Target, the bacterial transcriptional repressor NrdR: MKCPYCSSTNTNVLDSRPTEQDNSVRRRRECTACHARFTTYERVEYEPILVIKKDGSREAYSREKLLNGLFMATKKCPVSAEELDHFAARIERALRDEGRREITATELGQMVLTGLKKIDPVAYIRFASVYREFDSIDSFRAILAEFEEERNGNSD

Starting binder: SKKRRKQRLKALLALMEKAVEYFAKELEAEGKEEIAEEFREKFQEIKEKAENMDEKEAIEFIKRFLDAIDENDIDNAMEVLEDLLEVAEALQ

Predicted complex (target, then binder):
């Protein structure tokens, strides 16, 4: 690794640790020529995941957009921002582990709804309202039917 | 548990509120703003009184409301809300 201060290639790694999300390695380095210390990050370069909308257009998956929708849905619910961040990371990891480069908006929405059912039923309904467009009456019927099935499944 | 049943009822009322707002927006698009506000105001009254409502009953009222707005039957949709309010008041 080239020193950013003196351009010497004689640098040593003092410490290496995975980052909190385990998606990169943080390294402390020291130049043996000028003794400056600096930090570098090594991460996997991922290709973007494309979300296929109902009209067939494609949009790059955005963690920020997903988290904004989740935050709106969980407003006043007992769900922390940290829990939502971990949830988004789990979705992203599942898609990458499967080698997915594309996902339909419907399938992504279903993954989120399935996870939210286990966290909070109010957040589940509110996320469906924000993330999934209620552009038809059948979309309300579908959510209501899923709500009924959850209760019946739990009583088994 | 009673706490889980309260949370589930809150979710159902939130869903119905979204359905009421969906229909109100359609009414506004047709120039029927006063009727749209009547629906919003009626549901707010219901929401204040429905906290102890039976879950199965709430589901049936939501289904009736969705059927009524699917047919664009304004009178029947309002009748569903009036019936729901009457049930909610009986629980007071």
């Amino acid at each position: 690794m080239k020193c950013p201060y003196c351009s010497s290639t004689n640098t040593n790694v003092l410490d290496s640790r995975p980052t909190e999300q385990d998606n990169s390695v943080r390294r402390r380095r020291e130049c043996t020529a000028c003794h400056a210390r600096f930090t570098t990050y090594e991460r996997v370069e991922y290709e973007p995941i494309l979300v296929i909308k109902k009209d067939g257009s494609r949009e790059a998956y955005s963690r920020e957009k997903l988290l904004n929708g989740l935050f709106m849905a969980t407003k006043k619910c007992p769900v922390s921002a940290e829990e939502l961040d971990h949830f988004a990371a789990r979705i992203e990891r599942a898609l990458r582990d499967e080698g997915r480069r594309e996902i339909t908006a419907t399938e992504l929405g279903q993954m989120v709804l399935t996870g939210l059912k286990k966290i909070d039923p109010v957040a589940y309904i509110r996320f469906a309202s924000v993330y999934r467009e209620f552009d038809s009456i059948d979309s309300f019927r579908a959510i209501l039917a899923e709500f009924e099935e959850e209760r019946n499944g739990n009583s088994d | 548990s009673k706490k889980r049943r309260k949370q589930r009822l809150k979710a159902l009322l939130a869903l119905m509120e979204k359905a009421v707002e969906y229909f109100a927006k359609e009414l506004e698009a047709e120039g029927k703003e006063e009727i749209a506000e009547e629906f919003r105001e009626k549901f707010q009254e219901i929401k204040e009184k429905a906290e102890n409502m039976d879950e199965k009953e709430a589901i049936e009222f939501i289904k009736r409301f969705l059927d009524a707005i699917d047919e664009n039957d304004i009178d029947n949709a309002m009748e569903v809300l009036e019936d729901l309010l009457e049930v909610a008041e009986a629980l007071q």

All structures and binding outcomes here were computed, not measured.

Trial 1 made Leu12Tyr+Tyr22Met+Lys63Arg in the starting binder. Leu12 had touched target Phe147, Tyr22 had lain against target Phe134, Ser136, Ile137 and Phe140, and Lys63 had met target Leu144 and Glu148. Given these swaps, the binder was predicted to bind much as before, so the start remained the running best. Tyr12 added target Leu144, Met22 kept only Phe140, and Arg63 kept the Glu148 salt bridge. Gains and losses may have cancelled.

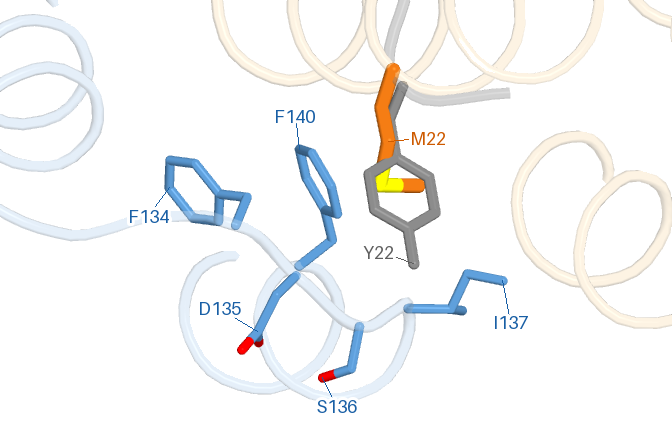
Tyr22Met near target Phe134, Ile137 and Phe140, with the old side chain gray, the new one orange and target residues blue. The close-ups each come from a single predicted structure, whose polar contacts are dashed; the text follows the consensus of the predictions, so the two can differ.

Trial 2 made Arg8Lys. The arginine had touched target Arg151 and hydrogen-bonded to the backbone of target Phe147. In this variant the modelled interaction was preserved, and the running best stood. Lysine only grazed Arg151, suggesting that the hydrogen bond contributed little.

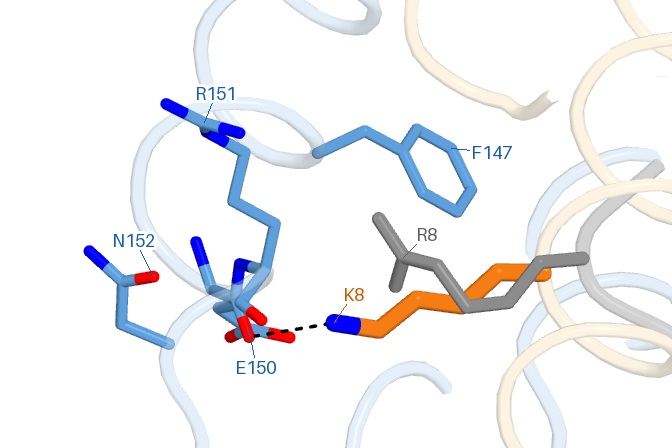
Arg8Lys near target Phe147 and Arg151.

Trial 3 made Lys18Tyr, where lysine had rested against target Ser129 and Phe140. With this swap, the binder was expected to bind far more tightly, and it became the running best. Tyrosine kept those neighbours, added target Ile125 and Phe134, and hydrogen-bonded to Ser129. Its ring probably filled a hydrophobic patch whose serine offered a polar partner.

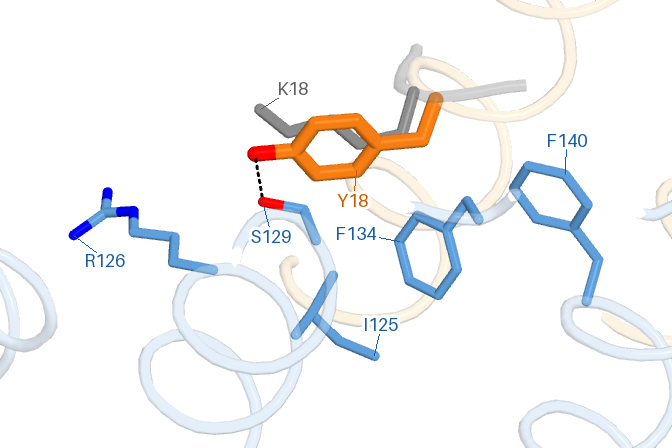
Lys18Tyr among target Ile125, Ser129, Phe134 and Phe140.

Trial 4 made Ala19Leu+Glu60Lys+Lys63Ile. Ala19 had touched target Phe140, Glu60 had sat near target Glu148, and Lys63 had paired with that glutamate while touching target Leu144. Once these swaps were made, predicted binding was far worse, and they were dropped. The variant could not be placed reliably on the target, so no contacts explained the result. Crowding at binder position 19 and loss of the salt bridge were possible causes.

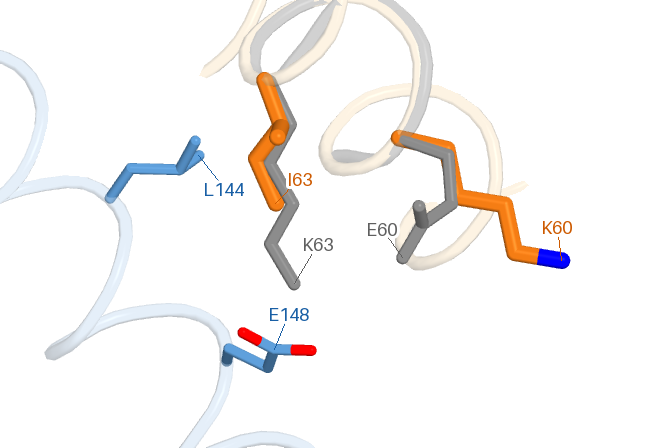
Lys63Ile and Glu60Lys, laid onto the earlier design's pose, near target Leu144 and Glu148.

Trial 5 made Gln7Asn+Leu12Met+Glu60Ala. Gln7 had touched target Pro78 and Pro121 and hydrogen-bonded to target Asp120, while Leu12 and Glu60 had faced target Phe147 and Glu148, respectively. Against the running best, computed binding came out worse, and the swaps were discarded. Met12 kept Phe147 and Ala60 made no lasting contact, while Asn7 only brushed the target. The shorter amide probably fell short of bonding to Asp120.

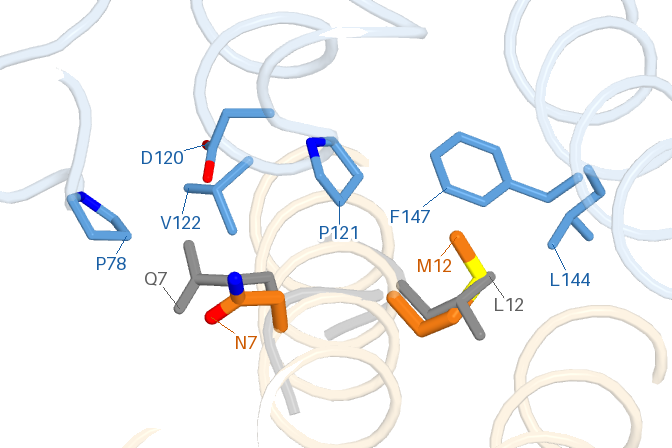
Gln7Asn and Leu12Met near target Asp120, Pro121 and Phe147.

Trial 6 made Gln7Arg+Lys56Gly+Leu91His. Gln7 had bonded to target Asp120, Lys56 had leaned on target Arg151, and Leu91 had lacked a stable partner. The variant was predicted to bind more avidly than the running best and replaced it. Arg7 formed a salt bridge with Asp120 and lay along target Pro78, Pro121 and Val122. Gly56 hardly reached Arg151, which now paired with binder Asp54, and His91 stayed off the interface. Arginine's reach and charge plausibly helped, though its effect was not isolated.

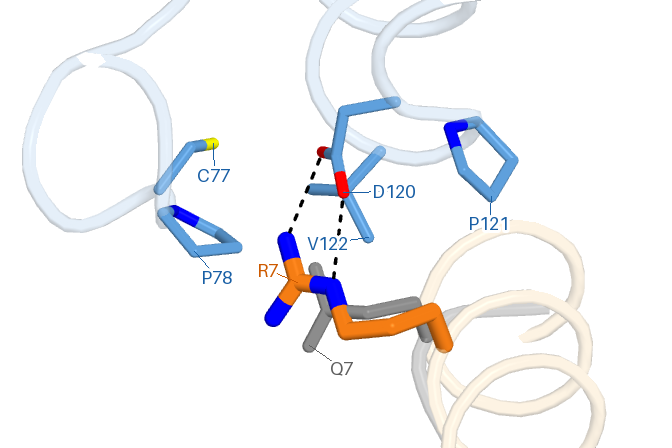
Gln7Arg near target Pro78, Asp120, Pro121 and Val122.

Trial 7 made Arg7Glu+Tyr18Lys+Asp54Pro. Arg7 and Asp54 had formed salt bridges with target Asp120 and Arg151, and Tyr18 had filled the patch around target Ser129. Given these swaps, the binder was predicted to bind far worse, and they were rejected. Both bridges disappeared, although Glu7 paired with target Arg126 and binder Arg4 took up Asp120. Lys18 missed target Ile125, and binder Ala11 lost hydrophobic contacts. The new charge pairs apparently could not offset these losses.

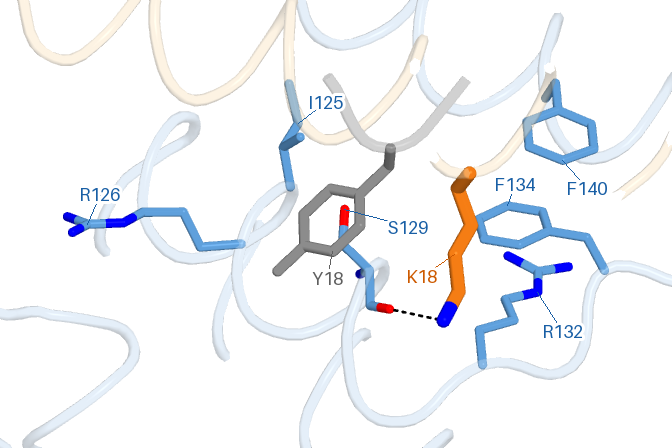
Tyr18Lys among target Ile125, Ser129, Phe134 and Phe140.

Trial 8 made Ala14Gly+Leu15Ile+Tyr18Leu. Ala14 had grazed target Ile125, Leu15 had nestled among target Ile125, Phe140, Ile143 and Leu144, and Tyr18 had bonded to target Ser129. In this variant the modelled interaction was weakened, so the running best stood. Gly14 lost contact, Ile15 traded Phe140 and Leu144 for target Phe147, and Leu18 lost Ile125 and Ser129. A poorer fit was a likely cause, and glycine may also have loosened the helix.

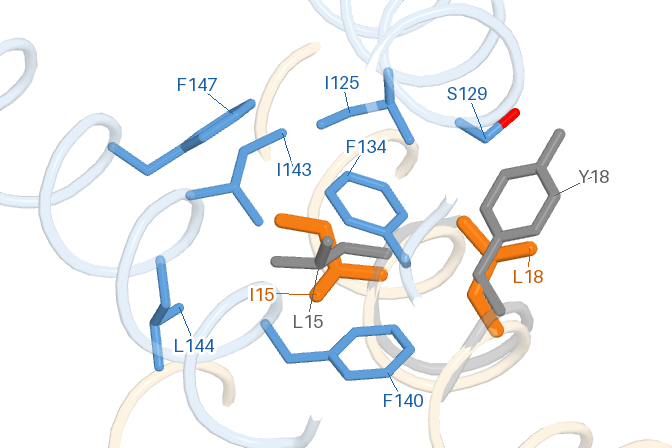
Tyr18Leu and Leu15Ile near target Ile125, Ser129, Phe140 and Leu144.

Trial 9 made Asp70Glu. The aspartate had touched target Ile137 and formed a salt bridge with target Arg141. With this swap, the binder was expected to bind about as tightly, and Asp70 stayed. Glutamate kept the bridge while approaching the like-charged target Asp138, so either acid seemed adequate.

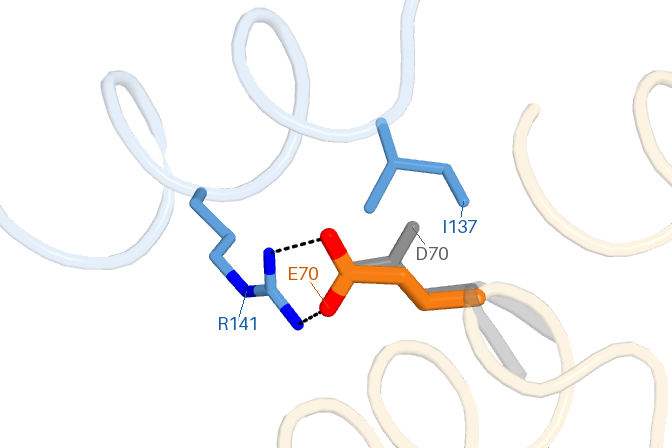
Asp70Glu beside target Ile137 and Arg141.

Trial 10 made Tyr22Trp, where tyrosine had covered target Asp135, Ser136, Ile137 and Phe140. After the swap, the binder was predicted to bind about equally well, and Tyr22 stayed. Tryptophan kept Ile137 and Phe140 and hydrogen-bonded to the backbone of target Phe134. Together with trial 1, this suggested a position tolerant of different bulky side chains.

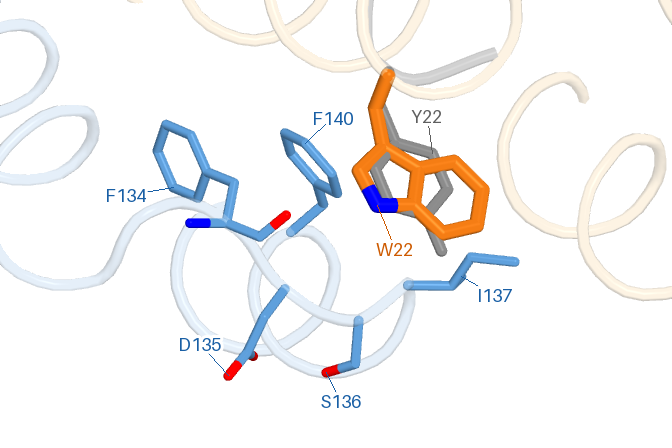
Tyr22Trp near target Phe134, Ile137 and Phe140.

Trial 11 made Lys47Met+Asp67Asn+Asp70Glu. Lys47 had made no lasting target contact, and both aspartates had paired with target Arg141. Computed binding came out roughly equivalent to that of the running best, which was retained. Met47 remained uninvolved, Asn67 hydrogen-bonded to Arg141, and Glu70 kept its salt bridge. A neutral partner for Arg141 apparently sufficed while an acid remained nearby.

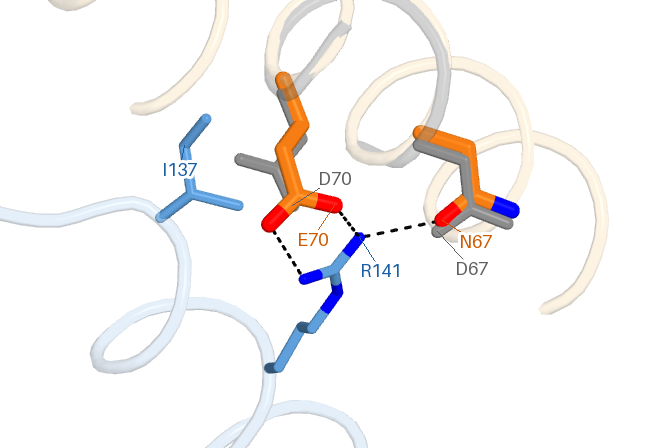
Asp70Glu and Asp67Asn near target Ile137 and Arg141.

Trial 12 made Arg7Trp+Leu12Met+Lys63Glu. Arg7 and Lys63 had paired with target Asp120 and Glu148, and Leu12 had touched target Phe147. The variant was predicted to bind far less avidly than the running best and was dropped. Trp7 retained only target Pro78, Glu63 faced Glu148 with a like charge, and Met12 kept Phe147. Removing the positive partners of those target acids probably did the damage.

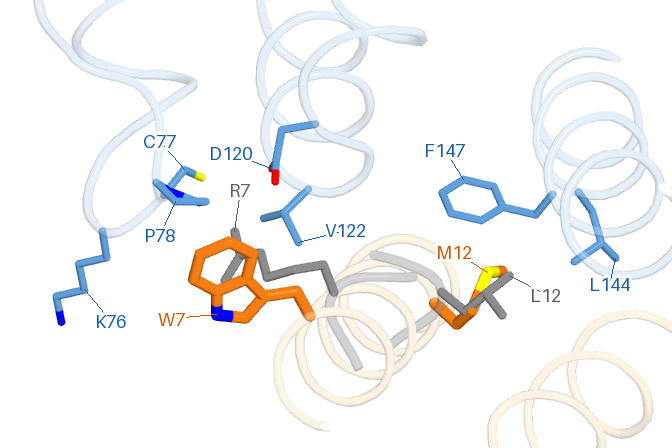
Arg7Trp and Leu12Met near target Pro78, Asp120 and Phe147.

Trial 13 made Arg4Trp+Lys10Met+Glu38Lys. Arg4 and Lys10 had only skimmed target Lys117 and Val122, respectively, and Glu38 had been off the interface. Given these swaps, the binder was predicted to bind better and became the running best. Trp4 settled against target Ile119, Asp120 and Pro121, while Met10 and Lys38 gained no contacts. Surface buried by the indole was a plausible reason, though that swap was never tested alone.

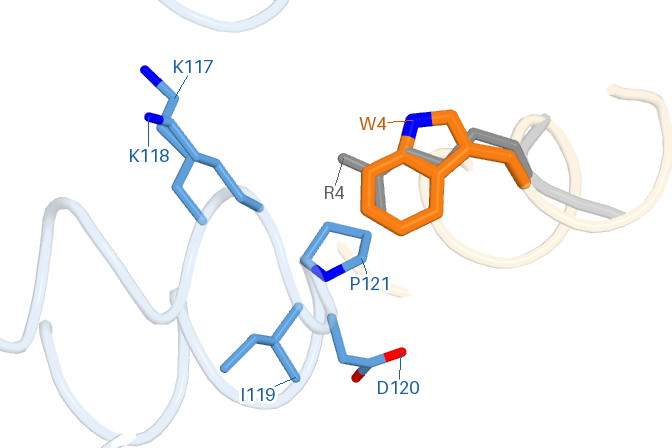
Arg4Trp near target Lys117, Ile119, Asp120 and Pro121.

Trial 14 made Arg8Glu+Ile59Phe+Ile62Met. Arg8 had bonded to the target's Phe147 backbone and Glu150, both isoleucines had touched target Leu144, and Ile59 had also met target Glu148. In this variant the modelled interaction was weakened, and the swaps were set aside. Phe59 added Phe147 and Met62 added target Phe140, but Glu8 sat near the like-charged Glu150, and binder Asp54 lost its bridge to target Arg151. Poorer electrostatics may have outweighed the added packing.

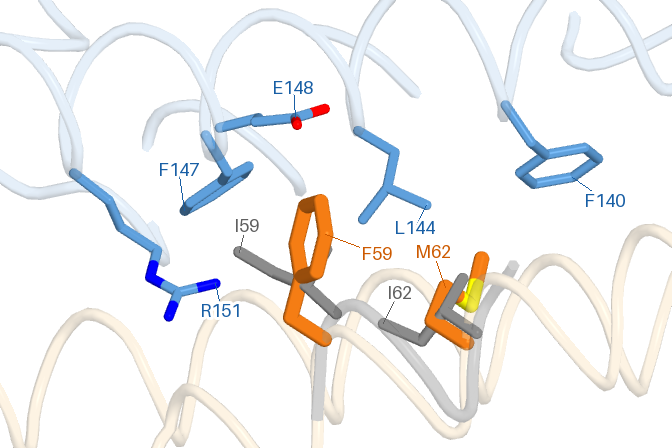
Ile59Phe and Ile62Met near target Phe140, Leu144, Phe147 and Glu148.

Trial 15 made Ile59Asp, where isoleucine had lain against target Leu144 and Glu148. With this swap, the binder was expected to bind far less tightly, and Ile59 stayed. Aspartate gained a salt bridge with target Arg151 but left Leu144 and put a negative charge beside Glu148. Binder Trp4 and Arg8 also lost contacts. The new bridge was apparently a poor substitute for hydrophobic cover.

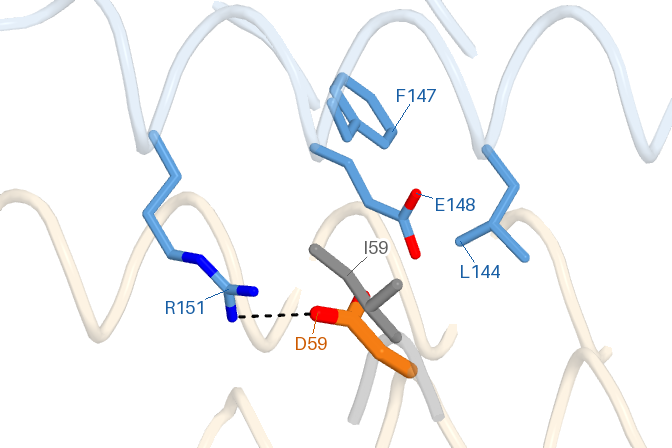
Ile59Asp near target Leu144, Glu148 and Arg151.

The overall best came from trial 13, carried Arg4Trp+Gln7Arg+Lys10Met+Lys18Tyr+Glu38Lys+Lys56Gly+Leu91His, and was predicted to bind far better than the start: SKKWRKRRLMALLALMEYAVEYFAKELEAEGKEEIAEKFREKFQEIKEKAENMDEGEAIEFIKRFLDAIDENDIDNAMEVLEDLLEVAEAHQ

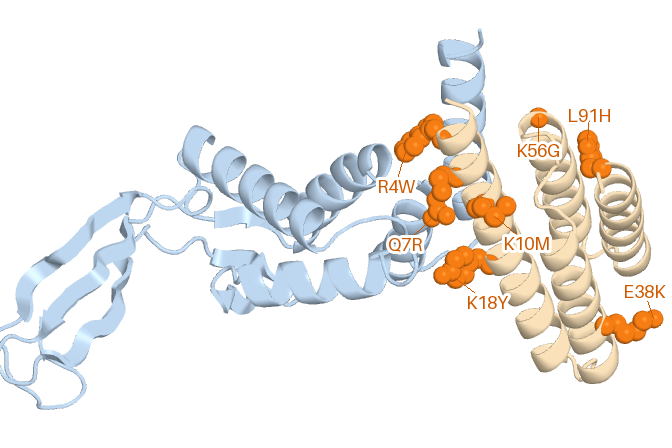
The final complex, with the target pale blue, the binder pale orange and side chains that differ from the start as orange spheres.

The predictions favored a binder whose first and third helices covered the target's hydrophobic face of Ile125, Phe134, Ile137, Phe140, Leu144 and Phe147. Single swaps gave the clearest support to binder Tyr18, an aromatic able to hydrogen-bond to target Ser129, and to hydrophobic Ile59. Combined swaps pointed to a large aromatic at binder position 4, leucine at 15, and long positive side chains at 7 and 63, facing target Asp120 and Glu148. Binder position 22 accepted other bulky residues, and 67 and 70 tolerated conservative changes that still engaged target Arg141. The predictions disfavored aspartate at binder position 59 and, less certainly, acids at 7, 8 or 63, asparagine or tryptophan at 7, and loss of the ring at 18.